Scientist: The target is a DUF4829 domain-containing protein from Laceyella tengchongensis: MNKTYIYMTILAVCLTFSLIGNMTQFNKINELEHIIKKLTEQDKAQAVAKQFVLTLMDTPTPENEKKLRSITTQKAQQKIFANDMDLEDESTKGIKQRVTIEKTYFNRLSLNHVNILIQFRVYHDIGNGQSTAGMYEMNINLTSDGQGVWKVDSYDFEIQNEKNLDEIAIKDEE

The starting design is a 73-residue minibinder: MKKLRKLFRAFLKDLEKAESPEEKLELVEEFLKILEEYKKENGDKGNSWYGLRMMPRLRSMKRFYKRQIKKER

Backbone model:
């Protein structure tokens, strides 16, 4: 009589199925963790790129300079601060500037290097109920230290479709 | 950069003295040429923080004065 052999065979089959199931779930968990990490890093990089555009187009105050330095590499800072600026520029008095981000395009180049193209509008309020707007884009390269800290490493600023934007700006509500 | 900043301040003073939108547009267009020449001679310095803020403002001024000239005709 081989009851012991039968019981051991059944146990071996059950353990084998359980092991296969555990391996499959472990692989799914690893895959999901990788996807979550990629999406989290994408969101962080995009947030830094947007903050960079908004701050760079904002008034040059000590607070905004500190913010720019905290989100940029030394390489980018050499360009941003190529000739030290007065912290408050007299040209900004009497003209208020508003910036709206229109579109962002994300391109991952590597785990620690991404390129983000940001299209944005700059509105100027001239103080008599009229405003004008221009459309611009910035091509931003960001790098990570591998620990979730993203910084702007380089950027290029371009004017988008200058003549057509002038016509559109004349028709702006504000 | 100190030279560009000095030229910009002189431009602002001339702009305040100008009386017509045509005079103001000419001043803005002239300074835009100076800024373009500066960027050509100095490479990336034209896209520094100061240069980046200056360009949108000058272009908005250009659009504004062009609009004023059209309304007066």
């Amino acid at each position: 009589m081989n009851k012991t052999y039968i019981y051991m065979t059944i146990l071996a089959v059950c353990l084998t199925f359980s092991l296969i199931g555990n391996m499959t779930q472990f692989n799914k968990i690893n895959e999901l963790e990788h996807i979550i990490k990629k999406l989290t890093e994408q969101d962080k990089a995009q947030a830094v790129a947007k903050q960079f555009v908004l701050t760079l187009m904002d008034t040059p105050t000590p607070e905004n300079e500190k913010k720019l330095r905290s989100i940029t590499t030394q390489k980018a800072q050499q360009k941003i601060f190529a000739n030290d600026m007065d912290l408050e520029d007299e040209s900004t008095k009497g003209i208020k500037q508003r910036v709206t981000i229109e579109k962002t395009y994300f391109n991952r180049l590597s785990l620690n290097h991404v390129n983000i193209l940001i299209q944005f509008r700059v509105y100027h309020d001239i103080g008599n109920g009229q405003s004008t707007a221009g459309m611009y884009e910035m091509n931003i390269n960001l790098t990570s230290d591998g620990q979730g800290v993203w910084k702007v490493d380089s950027y290029d600023f371009e004017i988008q479709n200058e003549k057509n934007l002038d016509e559109i700006a004349i028709k702006d509500e504000e | 950069m100190k030279k560009l900043r000095k030229l910009f301040r002189a431009f602002l003073k001339d702009l305040e003295k100008a009386e017509s939108p045509e005079e103001k547009l000419e001043l803005v267009e002239e300074f835009l040429k100076i800024l373009e020449e500066y960027k050509k001679e100095n490479g990336d310095k034209g896209n520094s923080w100061y240069g980046l803020r200056m360009m949108p403002r000058l272009r908005s001024m250009k659009r504004f004065y062009k609009r004023q000239i059209k309304k007066e005709r």

Where does it sit?

Colleague: Its third helix lies across a largely hydrophobic surface formed by target L56, V122, Y136 and F157, while its first helix meets an acidic target loop around D86. All structures and binding effects here are computed predictions, not measurements.

Scientist: The first candidate alters helix 3, where L52 touches target L56, Y155 and F157, and F64 touches target I126. Verdict on L52V+F64L?

Colleague: Strongly beneficial, by prediction, so it becomes the running best. V52 nestles against target L56, M57 and F157, and L64 meets target I126 and T132. Smaller hydrophobic side chains may seat the helix better, though neither swap can be credited alone.

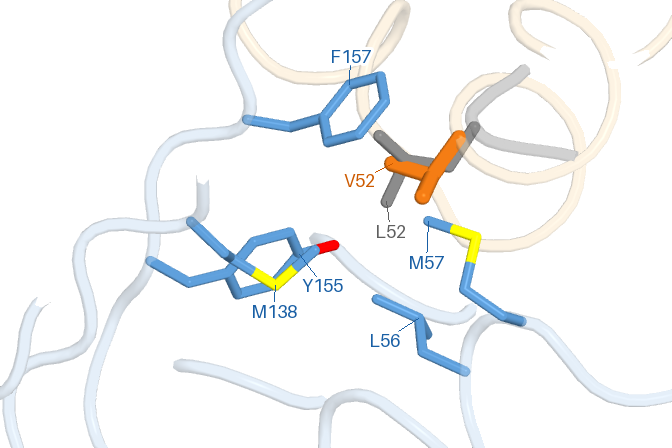
L52V, with the old side chain gray, the new one orange, and target residues including L56, M57 and F157 blue. The close-ups each come from a single predicted structure, whose polar contacts are dashed; the description keeps to bonds found in a majority of the models.

Scientist: K3 has no lasting contact, while R53 lies against target M57, D58 and P60. Would K3R+R53L be an upgrade?

Colleague: No, more of a predicted wash, so it is dropped. R3 stays free, and L53 touches target M57, P60 and I95, perhaps replacing arginine's hydrogen bond to the target backbone with hydrophobic contact.

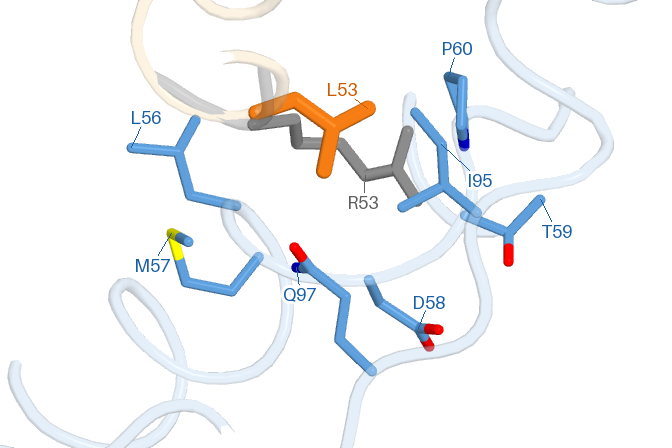
R53L beside target M57, D58, P60 and I95.

Scientist: L12 touches target S91, P56 touches target V122, Y136 and F157, and S60 hydrogen-bonds to target H124. Should L12V+P56G+S60V be avoided?

Colleague: Yes, predicted binding drops sharply. V12 loses contact, G56 only grazes the target, V60 loses the hydrogen bond, and the binder shifts. Glycine may leave a gap and loosen the helix.

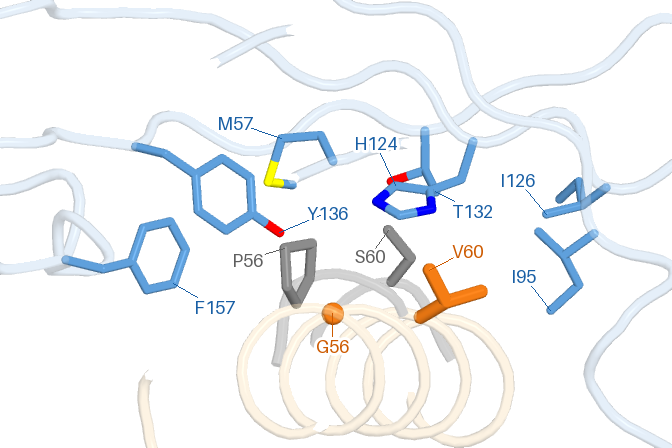
P56G+S60V near target H124, Y136 and F157.

Scientist: Near S60 and its target partner H124, R63 bonds to target T132, A133 and D166. Would S60R+R63M make a poorer binder?

Colleague: Yes, a poorer one, as modelled. R60 touches target H124 without hydrogen bonding, and M63 meets only target A169. Losing those polar links, including the D166 salt bridge, probably hurts.

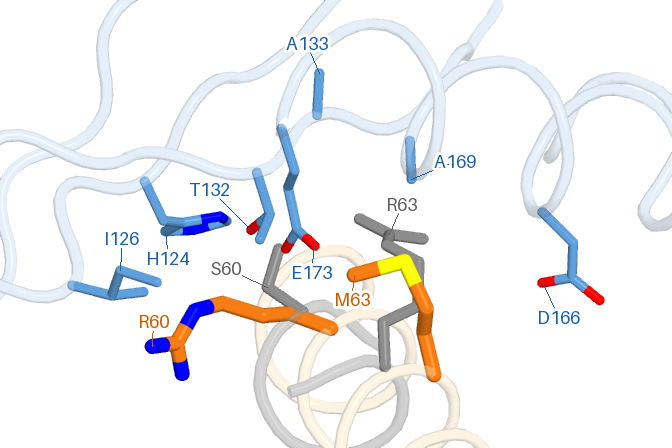
S60R+R63M with target H124, T132, D166 and A169.

Scientist: Loop residue S48 hydrogen-bonds to target N83, and P56 rests on target V122, Y136 and F157. What is the impact of S48N+P56A?

Colleague: Predicted binding strength increases, giving a new running best. N48 touches target I80 and hydrogen-bonds to the target's A82 backbone, while A56 keeps only Y136. The loop may be better anchored, and alanine generally suits helices.

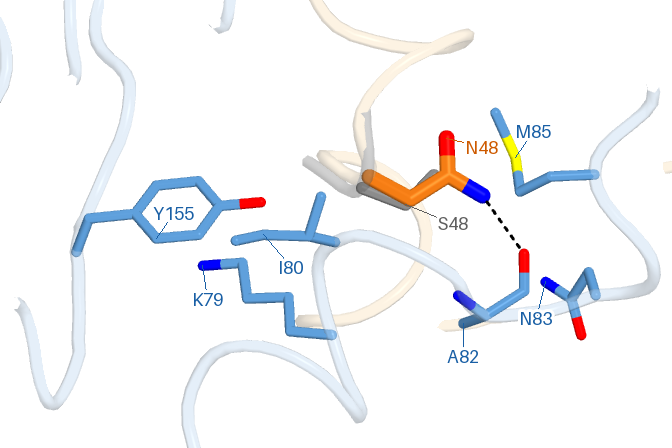
S48N beside target I80, A82 and N83.

Scientist: M1 touches target N83, while K40 and M61 have no regular partners. Verdict on M1S+K40R+M61Y?

Colleague: Neutral in the prediction, so the running best stands. S1 still meets target N83, R40 stays free, and Y61 reaches target I95, apparently adding little.

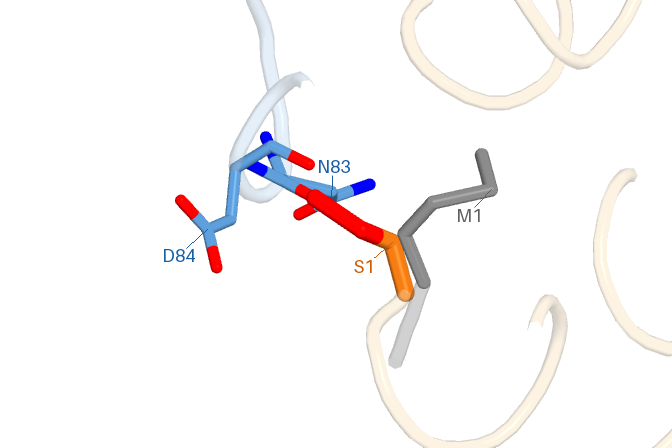
M1S next to target N83 and D84.

Scientist: R57 contacts target S91 and I95, while R59 touches target I159 and pairs with E162. Would R57N+R59L be an upgrade?

Colleague: No, a predicted downgrade. N57 keeps I95 and hydrogen-bonds to target Q97 and H124, while L59 keeps only I159. The new bonds may not repay the cost of taking a polar amide out of water.

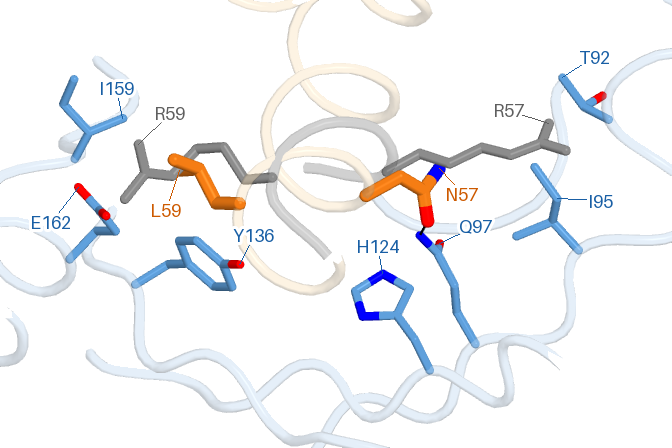
R57N+R59L among target Q97, H124, I159 and E162.

Scientist: K2 forms a salt bridge with target D84, and R67 contacts target S131 and I170. Should K2V+R67N be avoided?

Colleague: Not necessarily; it is computed as neutral, though not kept. Neither new residue holds a contact, suggesting that these outlying links are dispensable.

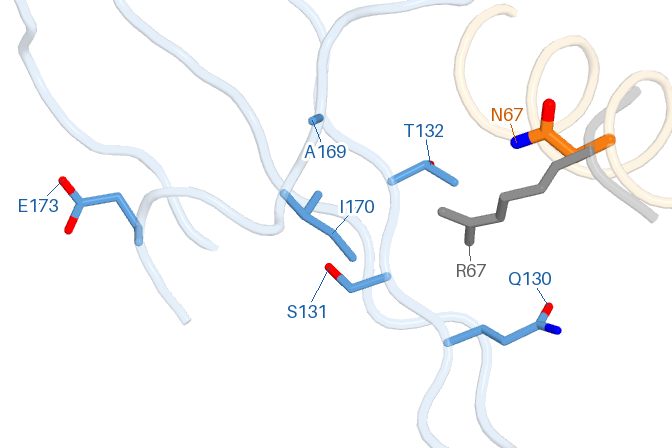
R67N near target S131 and I170.

Scientist: In the binder's loop, K45 touches target A82, and N48 holds target I80 and A82. Would K45E+N48V make a poorer binder?

Colleague: Yes, a far poorer one is predicted. E45 disengages, and V48 only brushes the target. Valine's side chain cannot hydrogen-bond, so the loop plausibly loses an anchor.

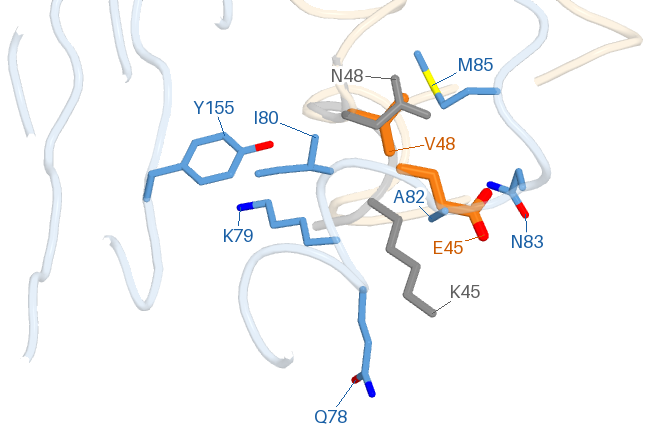
K45E+N48V facing target K79, I80 and A82.

Scientist: D44 pairs with target K79 but lies near target D156, and M55 covers target F157 and I159. What does D44S+M55I do?

Colleague: Expected binding strength decreases. S44 hydrogen-bonds to K79, and I55 keeps both partners. Losing the salt bridge may outweigh the relief from charge repulsion, or branched isoleucine may fit less well.

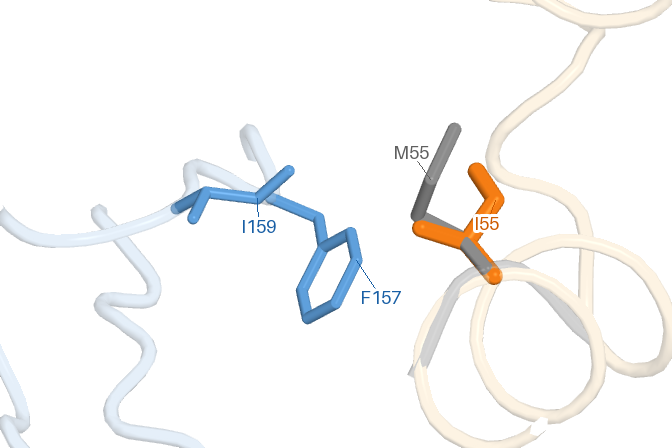
M55I against target F157 and I159.

Scientist: R53 contacts target M57, D58, P60 and D89; R57, target S91 and I95; and R59, target I159 and E162. Verdict on R53P+R57L+R59D?

Colleague: Neutral, as modelled, and not carried forward. P53 keeps M57, L57 lies on target I95 and H124, and D59 hydrogen-bonds to target Y136. New contacts may offset the lost salt bridges, so none of these arginines looks essential.

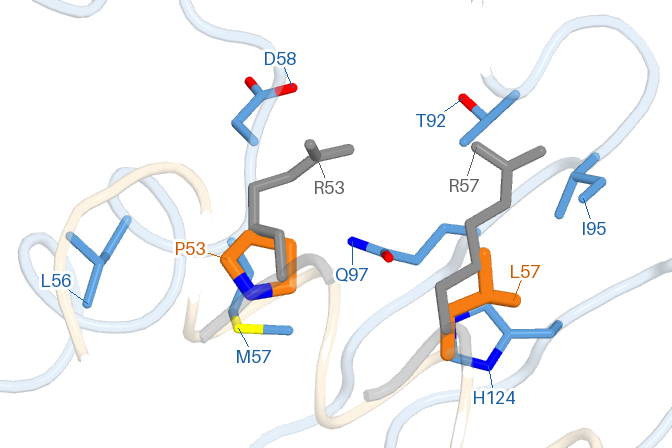
R53P+R57L with target M57, I95 and H124.

Scientist: L12 touches target S91, and A56 touches target Y136. Would L12Y+A56Y be an upgrade?

Colleague: No, a computed downgrade. Y12 adds target T92, and Y56 adds target M57, Q97, V122 and H124. However, binder W49 loses its hydrogen bond to target D58, so the extra bulk may disturb neighbouring contacts.

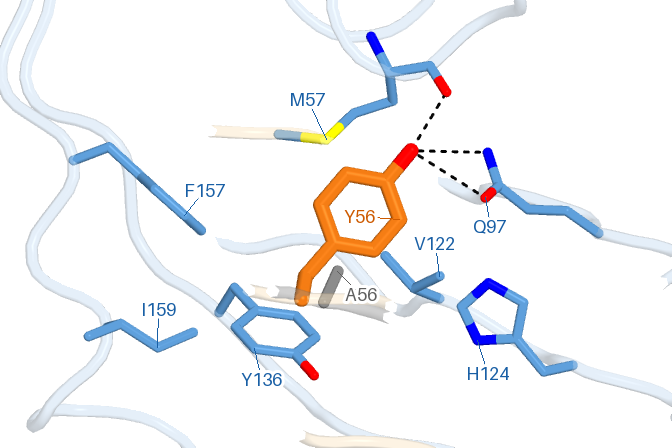
A56Y among target M57, Q97, V122, H124 and Y136.

Scientist: V52 sits against target L56, M57 and F157, and L64 against target I126. Should V52N+L64E be avoided?

Colleague: Yes, modelled binding drops steeply. N52 retains only F157, E64 stays on I126, and the binder changes position. Both swaps put polar groups on greasy surfaces, which probably offer little in return for shedding water.

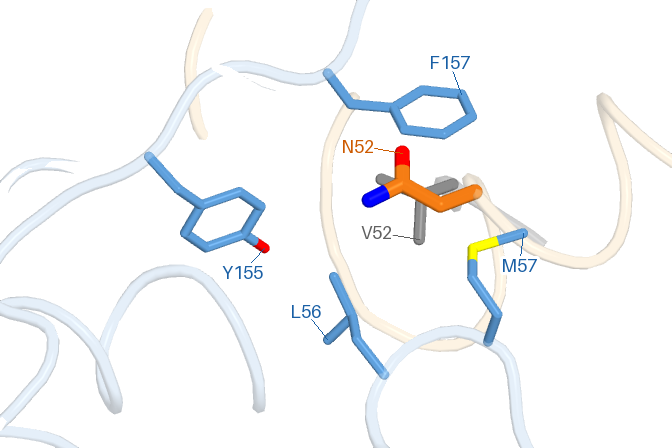
V52N beside target L56, M57 and F157.

Scientist: K45 leans on target A82, and A56 on target Y136. Would K45N+A56G make a poorer binder?

Colleague: Yes, a much poorer one, by prediction. N45 still touches A82, but G56 hardly reaches the target. Both candidates with glycine here fare badly, hinting that the position needs at least a methyl group, although neither isolates it.

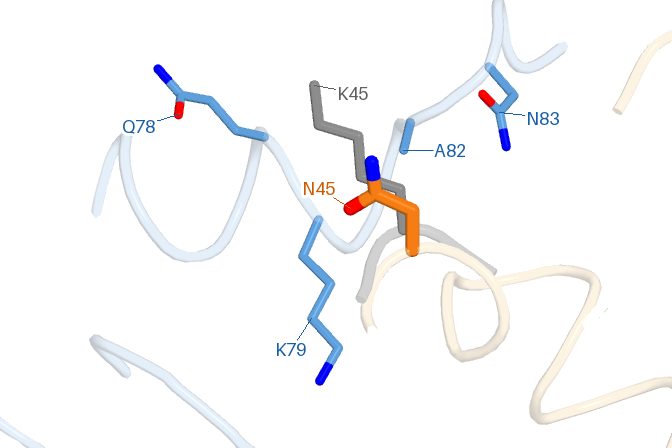
K45N near target K79, A82 and N83.

Scientist: R5 skims the target's acidic loop, V52 meets target L56, M57 and F157, and R57 meets target S91 and I95. What is the impact of R5K+V52I+R57L?

Colleague: Predicted binding strength is about unchanged, so the running best stays. K5 remains marginal, I52 touches target M57, Y155 and F157, and L57 touches target I95 and H124. Isoleucine seems to preserve valine's branched, hydrophobic fit.

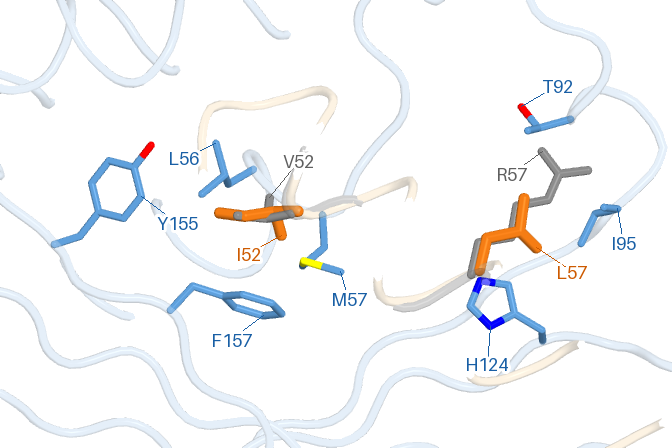
V52I+R57L with target M57, I95, H124 and F157.

Scientist: F8 touches target S91, while N47 touches target F157 and bonds through its backbone to target Y155. Verdict on F8I+N47E?

Colleague: Detrimental, as computed. I8 moves to target L87, and E47 gains a salt bridge to target K79 and a hydrogen bond to F157. It also lies near target D156, where repulsion may outweigh those gains.

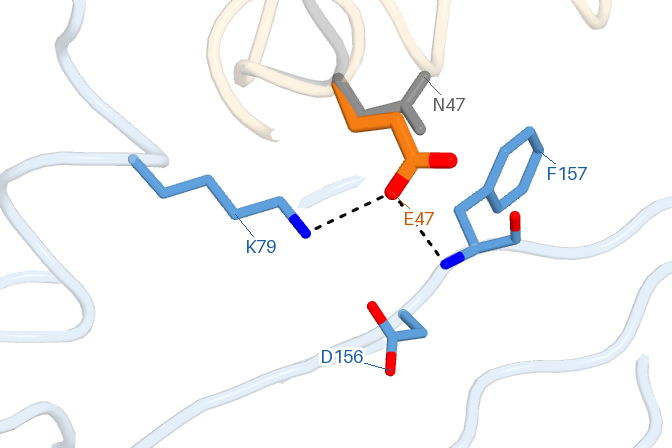
N47E among target K79, D156 and F157.

Scientist: A56 touches target Y136, and R67 contacts target S131 and I170. Would A56M+R67Y be an upgrade?

Colleague: No, a downgrade is predicted. M56 adds target M57 and V122, and Y67 hydrogen-bonds to target Q130. As with tyrosine at 56, binder W49 loses its bond to target D58, again suggesting crowding.

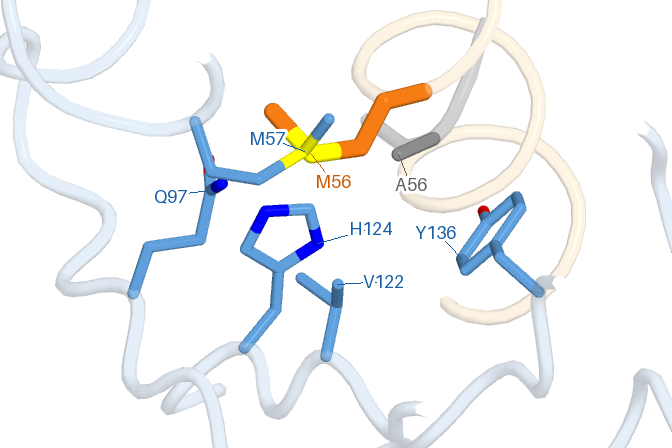
A56M beside target M57, V122 and Y136.

Scientist: K2 pairs with target D84, R5 skims the acidic loop, and R57 contacts target S91 and I95. Should K2R+R5Q+R57L be avoided?

Colleague: No, it boosts predicted binding and becomes the running best. R2 forms salt bridges with target D84 and D86, Q5 hydrogen-bonds to target D86 and D89, and L57 meets target I95 and H124. Since R57L also appears in neutral candidates, the helix 1 swaps may contribute more, though that is not isolated.

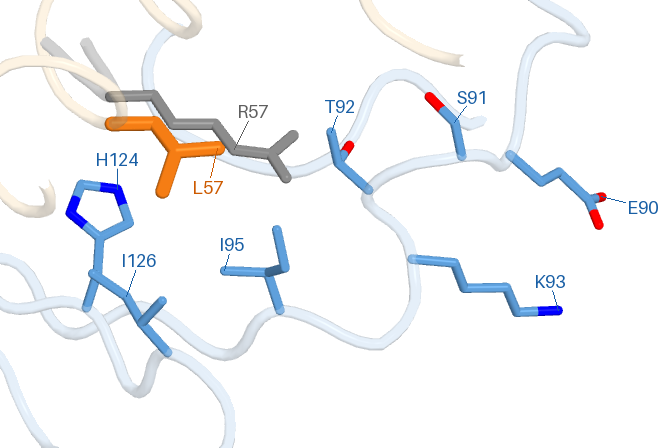
R57L near target S91, I95 and H124.

Scientist: Which design is best overall?

Colleague: The one carrying K2R+R5Q+S48N+L52V+P56A+R57L+F64L, predicted to be far better than the start, with a confidently modelled interface: MRKLQKLFRAFLKDLEKAESPEEKLELVEEFLKILEEYKKENGDKGNNWYGVRMMALLRSMKRLYKRQIKKER

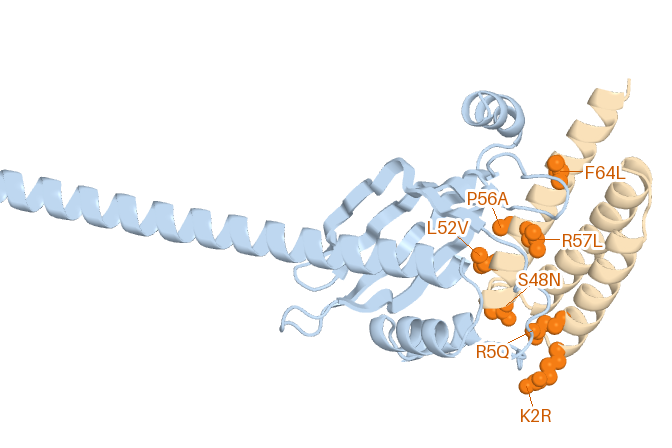
The final complex, with the target pale blue, the binder pale orange and the changed side chains as orange spheres.

Scientist: So what does this target want from a binder?

Colleague: The predictions favor a closely fitting third helix, although the swaps come in groups, so each position's preference is an inference. Binder W49, never varied, sits among target L56, P60, L68, I80 and F81. Beyond it, the favored side chains are valine or isoleucine at 52, methionine at 55, alanine at 56 and leucine at 64, with leucine also accepted at 57.

Around that core, they favor polar anchors: binder D44 against target K79, N48 against the target's A82 backbone, S60 and R63 against target H124 and T132, and R2 and Q5 along the acidic loop. They argue against glycine or bulky residues at binder position 56, polar groups at 52 and 64, valine at 48, and glutamate at 45 or 47. Extra contacts alone do not ensure better predicted binding.